The target is a bacterial Trm112 family protein: MERVDPELVEILVCPKTRENVELASVEIVEKINQAISAKRIRNVDDQPVTEALQDGLIRDDGKIIYPIRDCIPVMLIGEGIPMDQLD

The starting design is a 70-residue minibinder: QQEEFQLIISAIITLLEEKLQLSKKLTKEEIEKITKTFAEAKKVIKNAPGEEARKIVRQIFRKIKEIIKQ

Predicted structure:
């Protein structure tokens, strides 16, 4: 499966705060997918996240990850996933 | 499906537009050309399958990155 364009990632920012985002590490993606599989993850819109992430864009402060679907970043405020659900 | 995909692409375009507006290197002409390119892209992706829309986003991104790098 093709990965997201790294040049696109470089210029994107969080749609809410305008803080920088970067491609999440494999470790972070695996961790969140385990929680998704366990049905413990909701997005900012309080909807269950049921589909495993292929990739994600994590905000520089580590608090929010935006999913990447079909190599396209989902830069919608409500689709962001609060990272404090992993603690 | 198609409407959700259009929202995702429009959000990306909006973020790119904002970044370009903050750039002091762009002339009024360049801003206008990019804005027109974005408007045309939004029209095209309304009916485009996801593969074609991805190509359009990549083309827009390359154009914008070239303009910013001047």
């Amino acid at each position: 499966m093709e990965r997201v364009d790294p040049e696109l990632v470089e210029i994107l920012v969080c749609p809410k705060t305008r803080e920088n985002v970067e491609l999440a590490s494999v470790e972070i993606v695996e961790k969140i997918n385990q929680a998704i599989s366990a049905k413990r993850i909701r997005n900012v819109d309080d909807q269950p996240v049921t589909e495993a992430l292929q990739d994600g864009l994590i905000r520089d402060d580590g608090k929010i990850i935006y999913p990447i679907r079909d190599c396209i970043p989902v830069m919608l405020i409500g689709e962001g996933i609060p990272m404090d659900q992993l603690d | 499906q198609q409407e959700e995909f259009q929202l995702i692409i429009s959000a990306i375009i909006t973020l790119l537009e904002e970044k370009l507006q903050l750039s002091k290197k762009l002339t009024k002409e360049e801003i206008e050309k990019i804005t027109k390119t974005f408007a045309e892209a939004k029209k095209v992706i309304k009916n485009a399958p996801g593969e074609e829309a991805r190509k359009i986003v990549r083309q827009i991104f390359r154009k914008i990155k070239e303009i910013i790098k001047q």

The site is a hydrophobic patch formed by the target's helical Leu8 and Ile11 and loop residues including Leu12 and Ile72 through Leu76. Around it lie the target's acidic Asp5, Glu7 and Asp70 and basic Arg18 and Arg69. The binder meets it mainly with helices 1 and 3. Every structure and outcome here is a model's prediction, untested by experiment.

Each step mutates the parent sequence, the best design so far. Mutated positions always belong to the binder.

Does binding rise with glutamine in place of Glu18 and aspartate in place of Phe61? Glu18 forms a salt bridge with target Arg18, and Phe61 rests against target Asp5, Glu7, Leu8 and Ile11.

Prediction: No, it falls, and the binder cannot be placed reliably. Losing the salt bridge or putting an acid among hydrophobic and acidic neighbors could each be responsible.

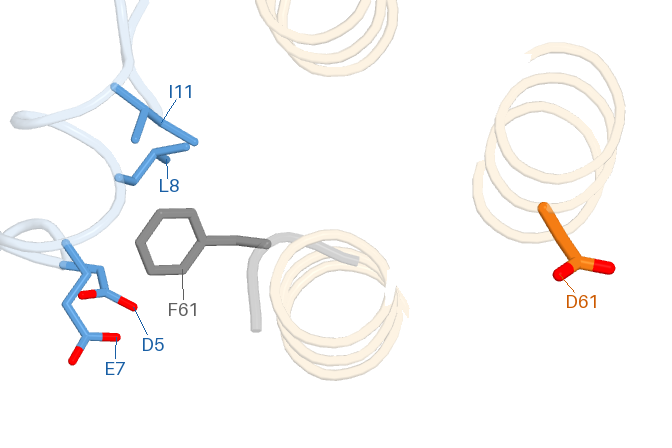
Aspartate (orange) in place of Phe61 (gray), overlaid on the parent's pose, with target Asp5, Glu7, Leu8 and Ile11 (blue). Only one of the repeated predictions is pictured each time, with dashes for its possible hydrogen bonds; the description keeps to bonds found in a majority of the models.

How does asparagine in place of Ile12, which lies against target Pro73, affect binding strength?

Prediction: It decreases, and the pose becomes uncertain. A polar amide probably suits this nonpolar surface poorly.

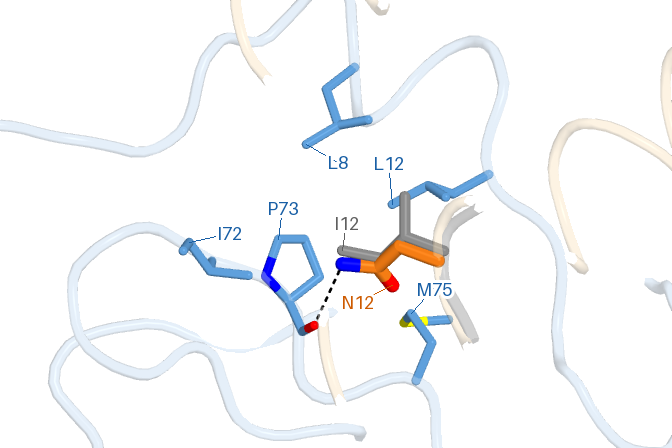
Asparagine in place of Ile12, with target Leu8, Leu12, Ile72, Pro73 and Met75.

Could I trouble you to assess leucine in place of Phe5, which touches target Ile72, together with aspartate in place of Glu18, the partner of target Arg18?

Prediction: A worse binder, with no dependable pose. Either smaller side chain may fall short of its partner.

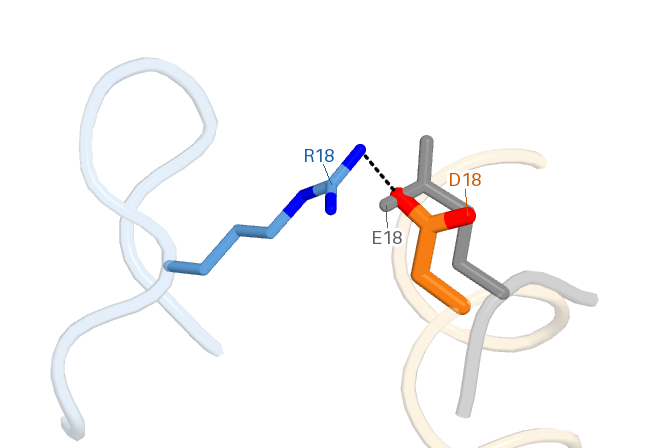
Aspartate in place of Glu18, with target Arg18.

Does binding rise with phenylalanine in place of Val57, a helix 3 residue without lasting target contact?

Prediction: Yes, it rises. The ring reaches target Leu8, probably filling space that valine leaves empty, although binder Ile9 loses touch with target Ile72. Phe57 joins the parent sequence.

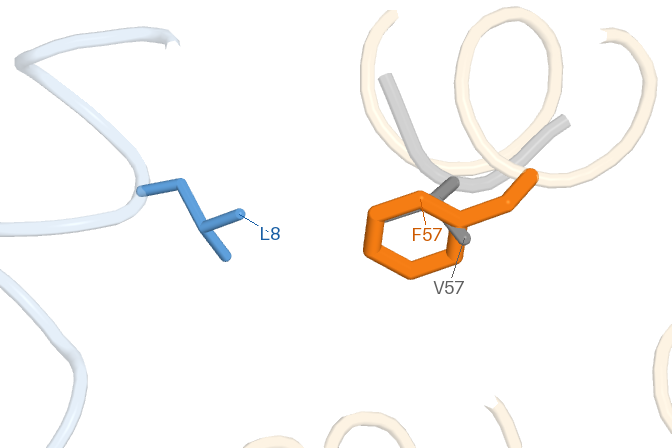
Phenylalanine in place of Val57, with target Leu8.

What is the impact of tryptophan in place of Phe5, the helix 1 neighbor of target Ile72?

Prediction: Binding strength increases. Tryptophan keeps that contact and also lies against target Arg69, so its broader ring likely buries more surface. Trp5 is carried forward.

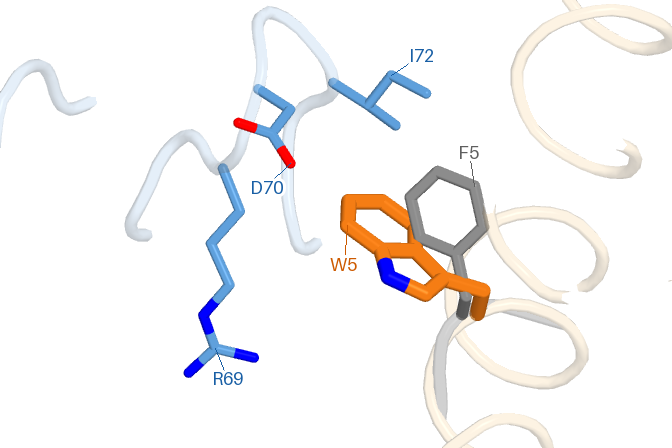
Tryptophan in place of Phe5, with target Arg69, Asp70 and Ile72.

Does tyrosine in place of Lys65, which forms salt bridges with target Asp5 and Glu7, make a better or a worse binder?

Prediction: Neither; it stays comparable. Tyrosine leans on target Glu7 and hydrogen-bonds to target Glu10, perhaps offsetting the lost charge pairing. The parent keeps Lys65.

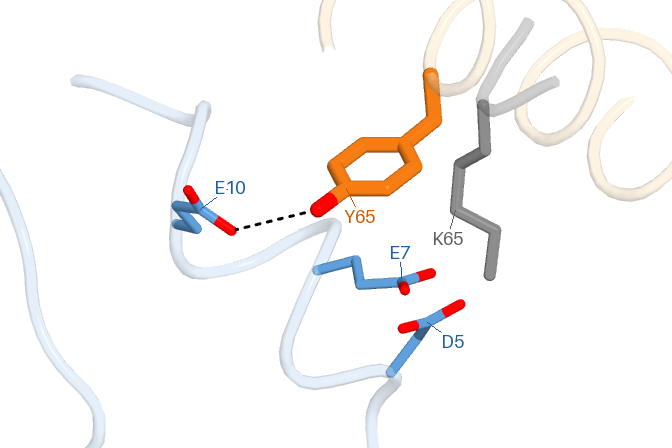
Tyrosine in place of Lys65, with target Asp5, Glu7 and Glu10.

Does binding rise with phenylalanine in place of Leu16 and glutamine in place of Lys65? Leu16 touches target Leu8 and Ile11, while Lys65 pairs with target Asp5 and Glu7.

Prediction: No, it stays about flat. Phe16 retains only target Ile11, and Gln65 hydrogen-bonds to target Asp5. A neutral hydrogen bond again seems an adequate substitute at 65, though the two mutations could mask each other. Neither is kept.

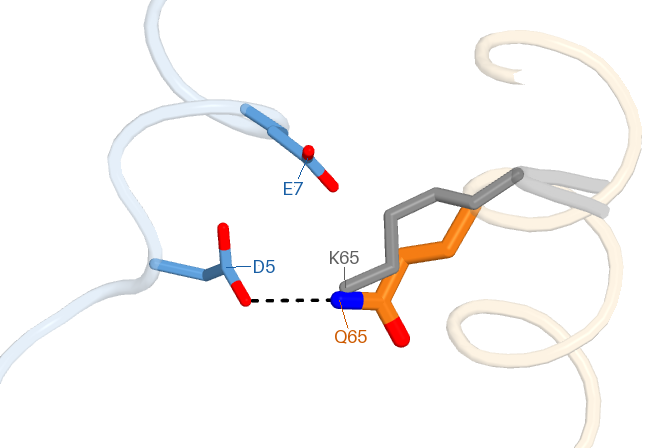
Glutamine in place of Lys65, with target Asp5 and Glu7.

What happens to binding strength with lysine in place of Arg54, which touches target Ile72 and forms a salt bridge with target Asp70?

Prediction: It increases, and Lys54 enters the parent sequence. The contacts do not explain why: lysine keeps the same partners, and binder Glu51 even comes near the like-charged target Asp70.

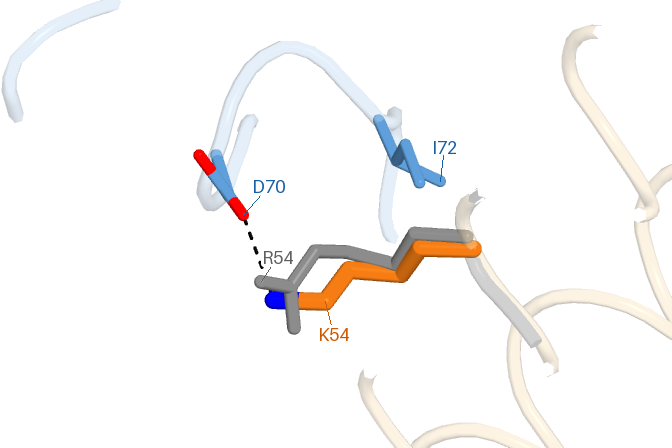
Lysine in place of Arg54, with target Asp70 and Ile72.

How would you judge glutamate in place of Lys54 together with isoleucine in place of Lys65? The first lysine pairs with target Asp70, the second with target Asp5 and Glu7.

Prediction: A much worse binder, with no trustworthy placement. Glu54 plausibly repels target Asp70, and Ile65 cannot hydrogen-bond to the acids as tyrosine and glutamine do. Their shares cannot be separated.

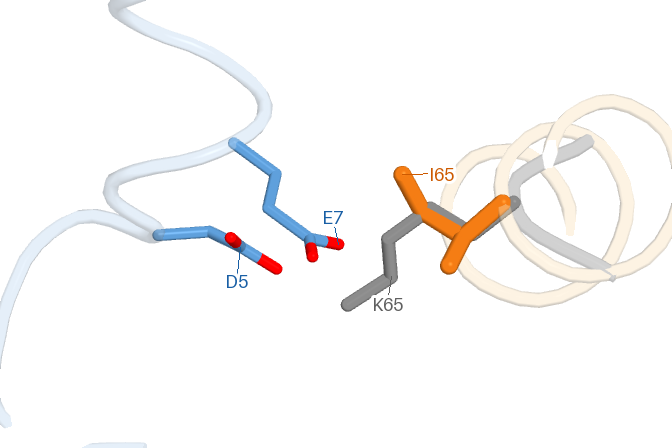
Isoleucine in place of Lys65, overlaid on the parent's pose, with target Asp5 and Glu7.

Does binding rise with arginine in place of Glu3 and aspartate in place of Glu4? In this terminal loop, Glu3 has no regular partner, while Glu4 pairs with target Arg69 but sits near target Glu79.

Prediction: Yes, it rises. Arg3 forms a salt bridge with target Glu51 and lies along target Arg69 despite their like charges, while Asp4 makes no stable contact. Binder Ile9 and Leu20 also pick up target Ile72 and Ile11, respectively. The new bridge or relief from target Glu79 may contribute, and both mutations are kept.

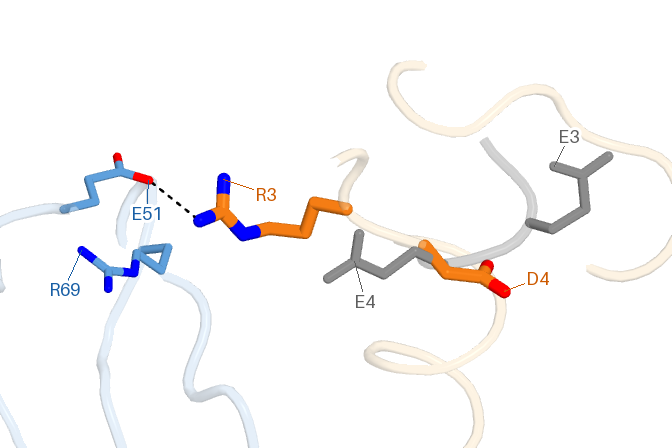
Arginine in place of Glu3 and aspartate in place of Glu4, with target Glu51 and Arg69 and the old binder overlaid on the new pose.

What is the impact of arginine in place of Ile68, which has no persistent target contact?

Prediction: Binding strength decreases. Arginine reaches target Ile11, but binder Ile9, Leu16 and Leu20 lose hydrophobic contacts, suggesting that it unsettles helix 1's fit.

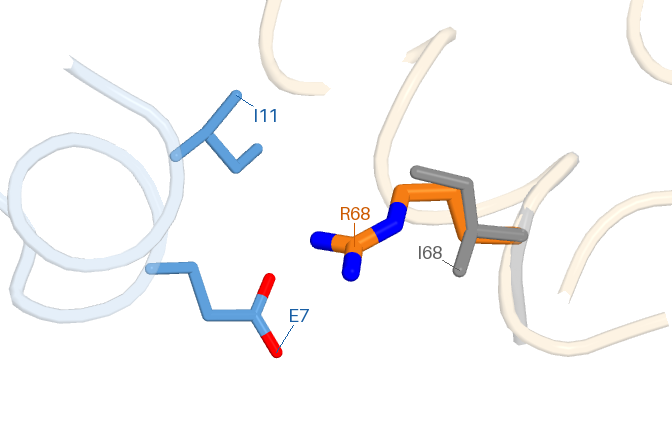
Arginine in place of Ile68, with target Glu7 and Ile11.

Could I trouble you to assess glycine in place of Phe57, which now touches target Leu8 and Ile72?

Prediction: A worse binder. Both contacts vanish, and a new salt bridge from binder Lys69 to target Glu10 does not compensate. Glycine probably leaves a cavity and may loosen the helix.

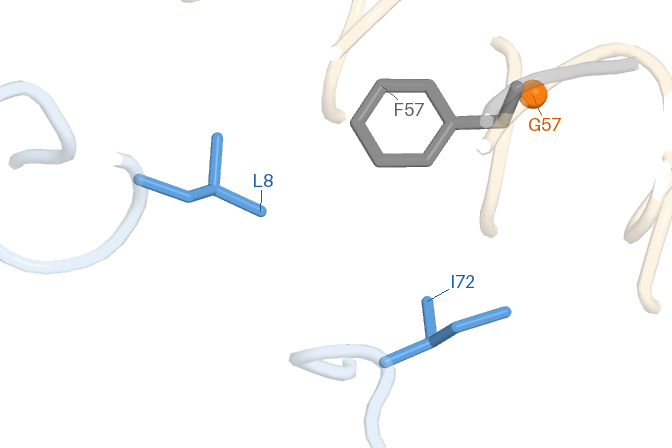
Glycine in place of Phe57, with target Leu8 and Ile72.

Does binding rise with glutamine in place of Leu7, which rests on target Leu76?

Prediction: No, it stays roughly level. Glutamine touches the same residue, so this position apparently tolerates polarity. Leu7 stays.

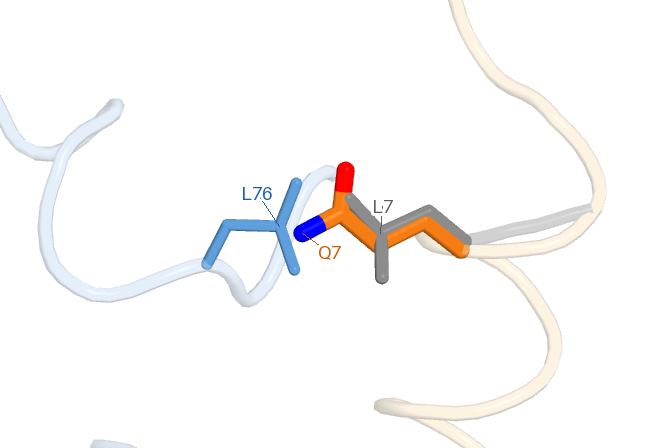
Glutamine in place of Leu7, with target Leu76.

How does tryptophan in place of Arg58, which hydrogen-bonds to the backbone of target Asp70, affect binding strength?

Prediction: It is essentially unaffected. Tryptophan trades the hydrogen bond for packing against target Leu8, Cys71 and Ile72, seemingly an even exchange. Arg58 remains.

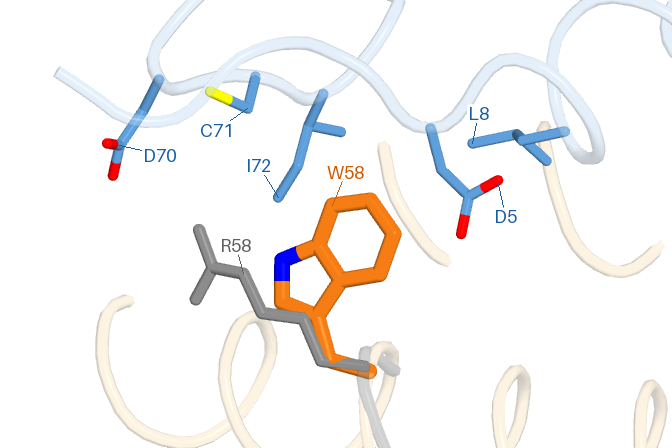
Tryptophan in place of Arg58, with target Asp5, Leu8, Asp70, Cys71 and Ile72.

Is the binder better or worse with phenylalanine in place of Trp5, which now spans target Arg69, Asp70 and Ile72?

Prediction: Worse. The smaller ring loses target Arg69, and other helix 1 contacts drop away. This supports the inference that ring size matters here.

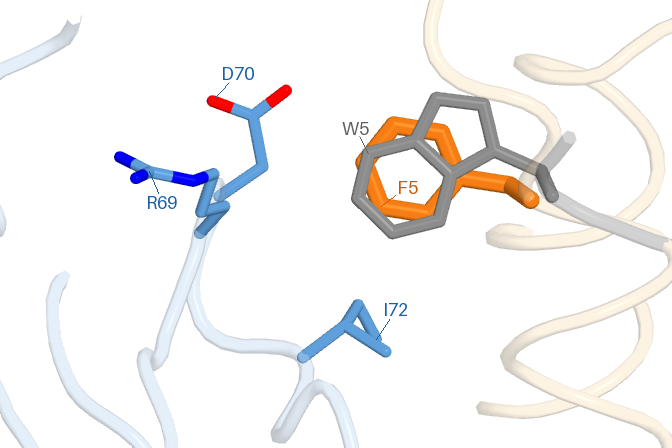
Phenylalanine in place of Trp5, with target Arg69, Asp70 and Ile72.

Does binding rise with tyrosine in place of Leu15, which sits among target Leu12, Pro15, Arg18 and Met75?

Prediction: No, it falls sharply. Tyrosine keeps target Leu12 and hydrogen-bonds to the backbone of target Val13, but loses the rest, and binder Leu16 and Leu20 shed contacts too. The ring probably cannot fit leucine's pocket.

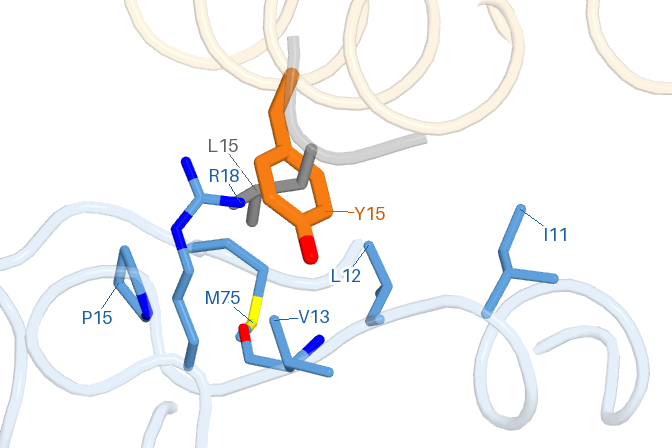
Tyrosine in place of Leu15, with target Ile11, Leu12, Val13, Pro15, Arg18 and Met75.

What is the impact of tyrosine in place of Ile60 and histidine in place of Lys69, helix 3 residues that both lack steady target contacts?

Prediction: Binding strength increases. His69 hydrogen-bonds to target Glu7, and binder Glu18 adds packing against target Arg18. Tyr60 stays off the target but could act through the fold, so neither mutation takes sole credit. Both are kept.

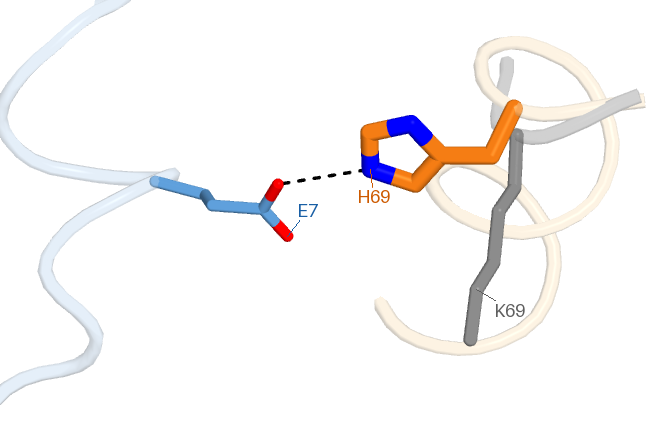
Histidine in place of Lys69, with target Glu7.

That variant is the best overall, carrying Arg3, Asp4, Trp5, Lys54, Phe57, Tyr60 and His69. It has a confidently modelled interface and is predicted to bind far better than the starting design.

Its sequence is: QQRDWQLIISAIITLLEEKLQLSKKLTKEEIEKITKTFAEAKKVIKNAPGEEAKKIFRQYFRKIKEIIHQ

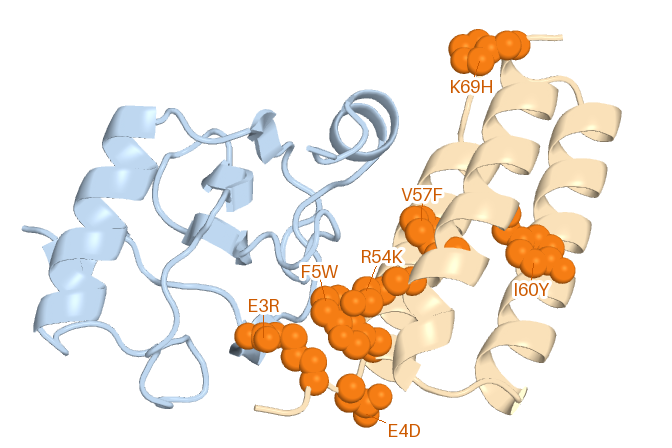
The final complex, with the target pale blue, the binder pale orange and side chains that differ from the start as orange spheres.

What, then, does this target want? The predictions favor well-fitted hydrophobic side chains at the center: binder Ile12 on target Pro73, binder Leu15 in the pocket by target Met75, and binder Phe57 on target Leu8. Binder Trp5 supplies a broad ring across target Arg69 and Ile72. Binder Phe61 also covers the patch, though it is never tested alone.

At the rim, they favor complementary polar groups: binder Lys54 at target Asp70 and, on evidence from paired mutations, binder Arg3 at target Glu51, binder Glu18 at target Arg18 and binder His69 at target Glu7. Binder positions 7 and 58 allow some freedom, as does 65 with the hydrogen-bond donors tried.

They disfavor asparagine at binder position 12, tyrosine at 15, glycine at 57, arginine at 68, a smaller ring at 5 and, less certainly, acids at 54 or 61. A new contact is expected to help little if it costs the packing already in place.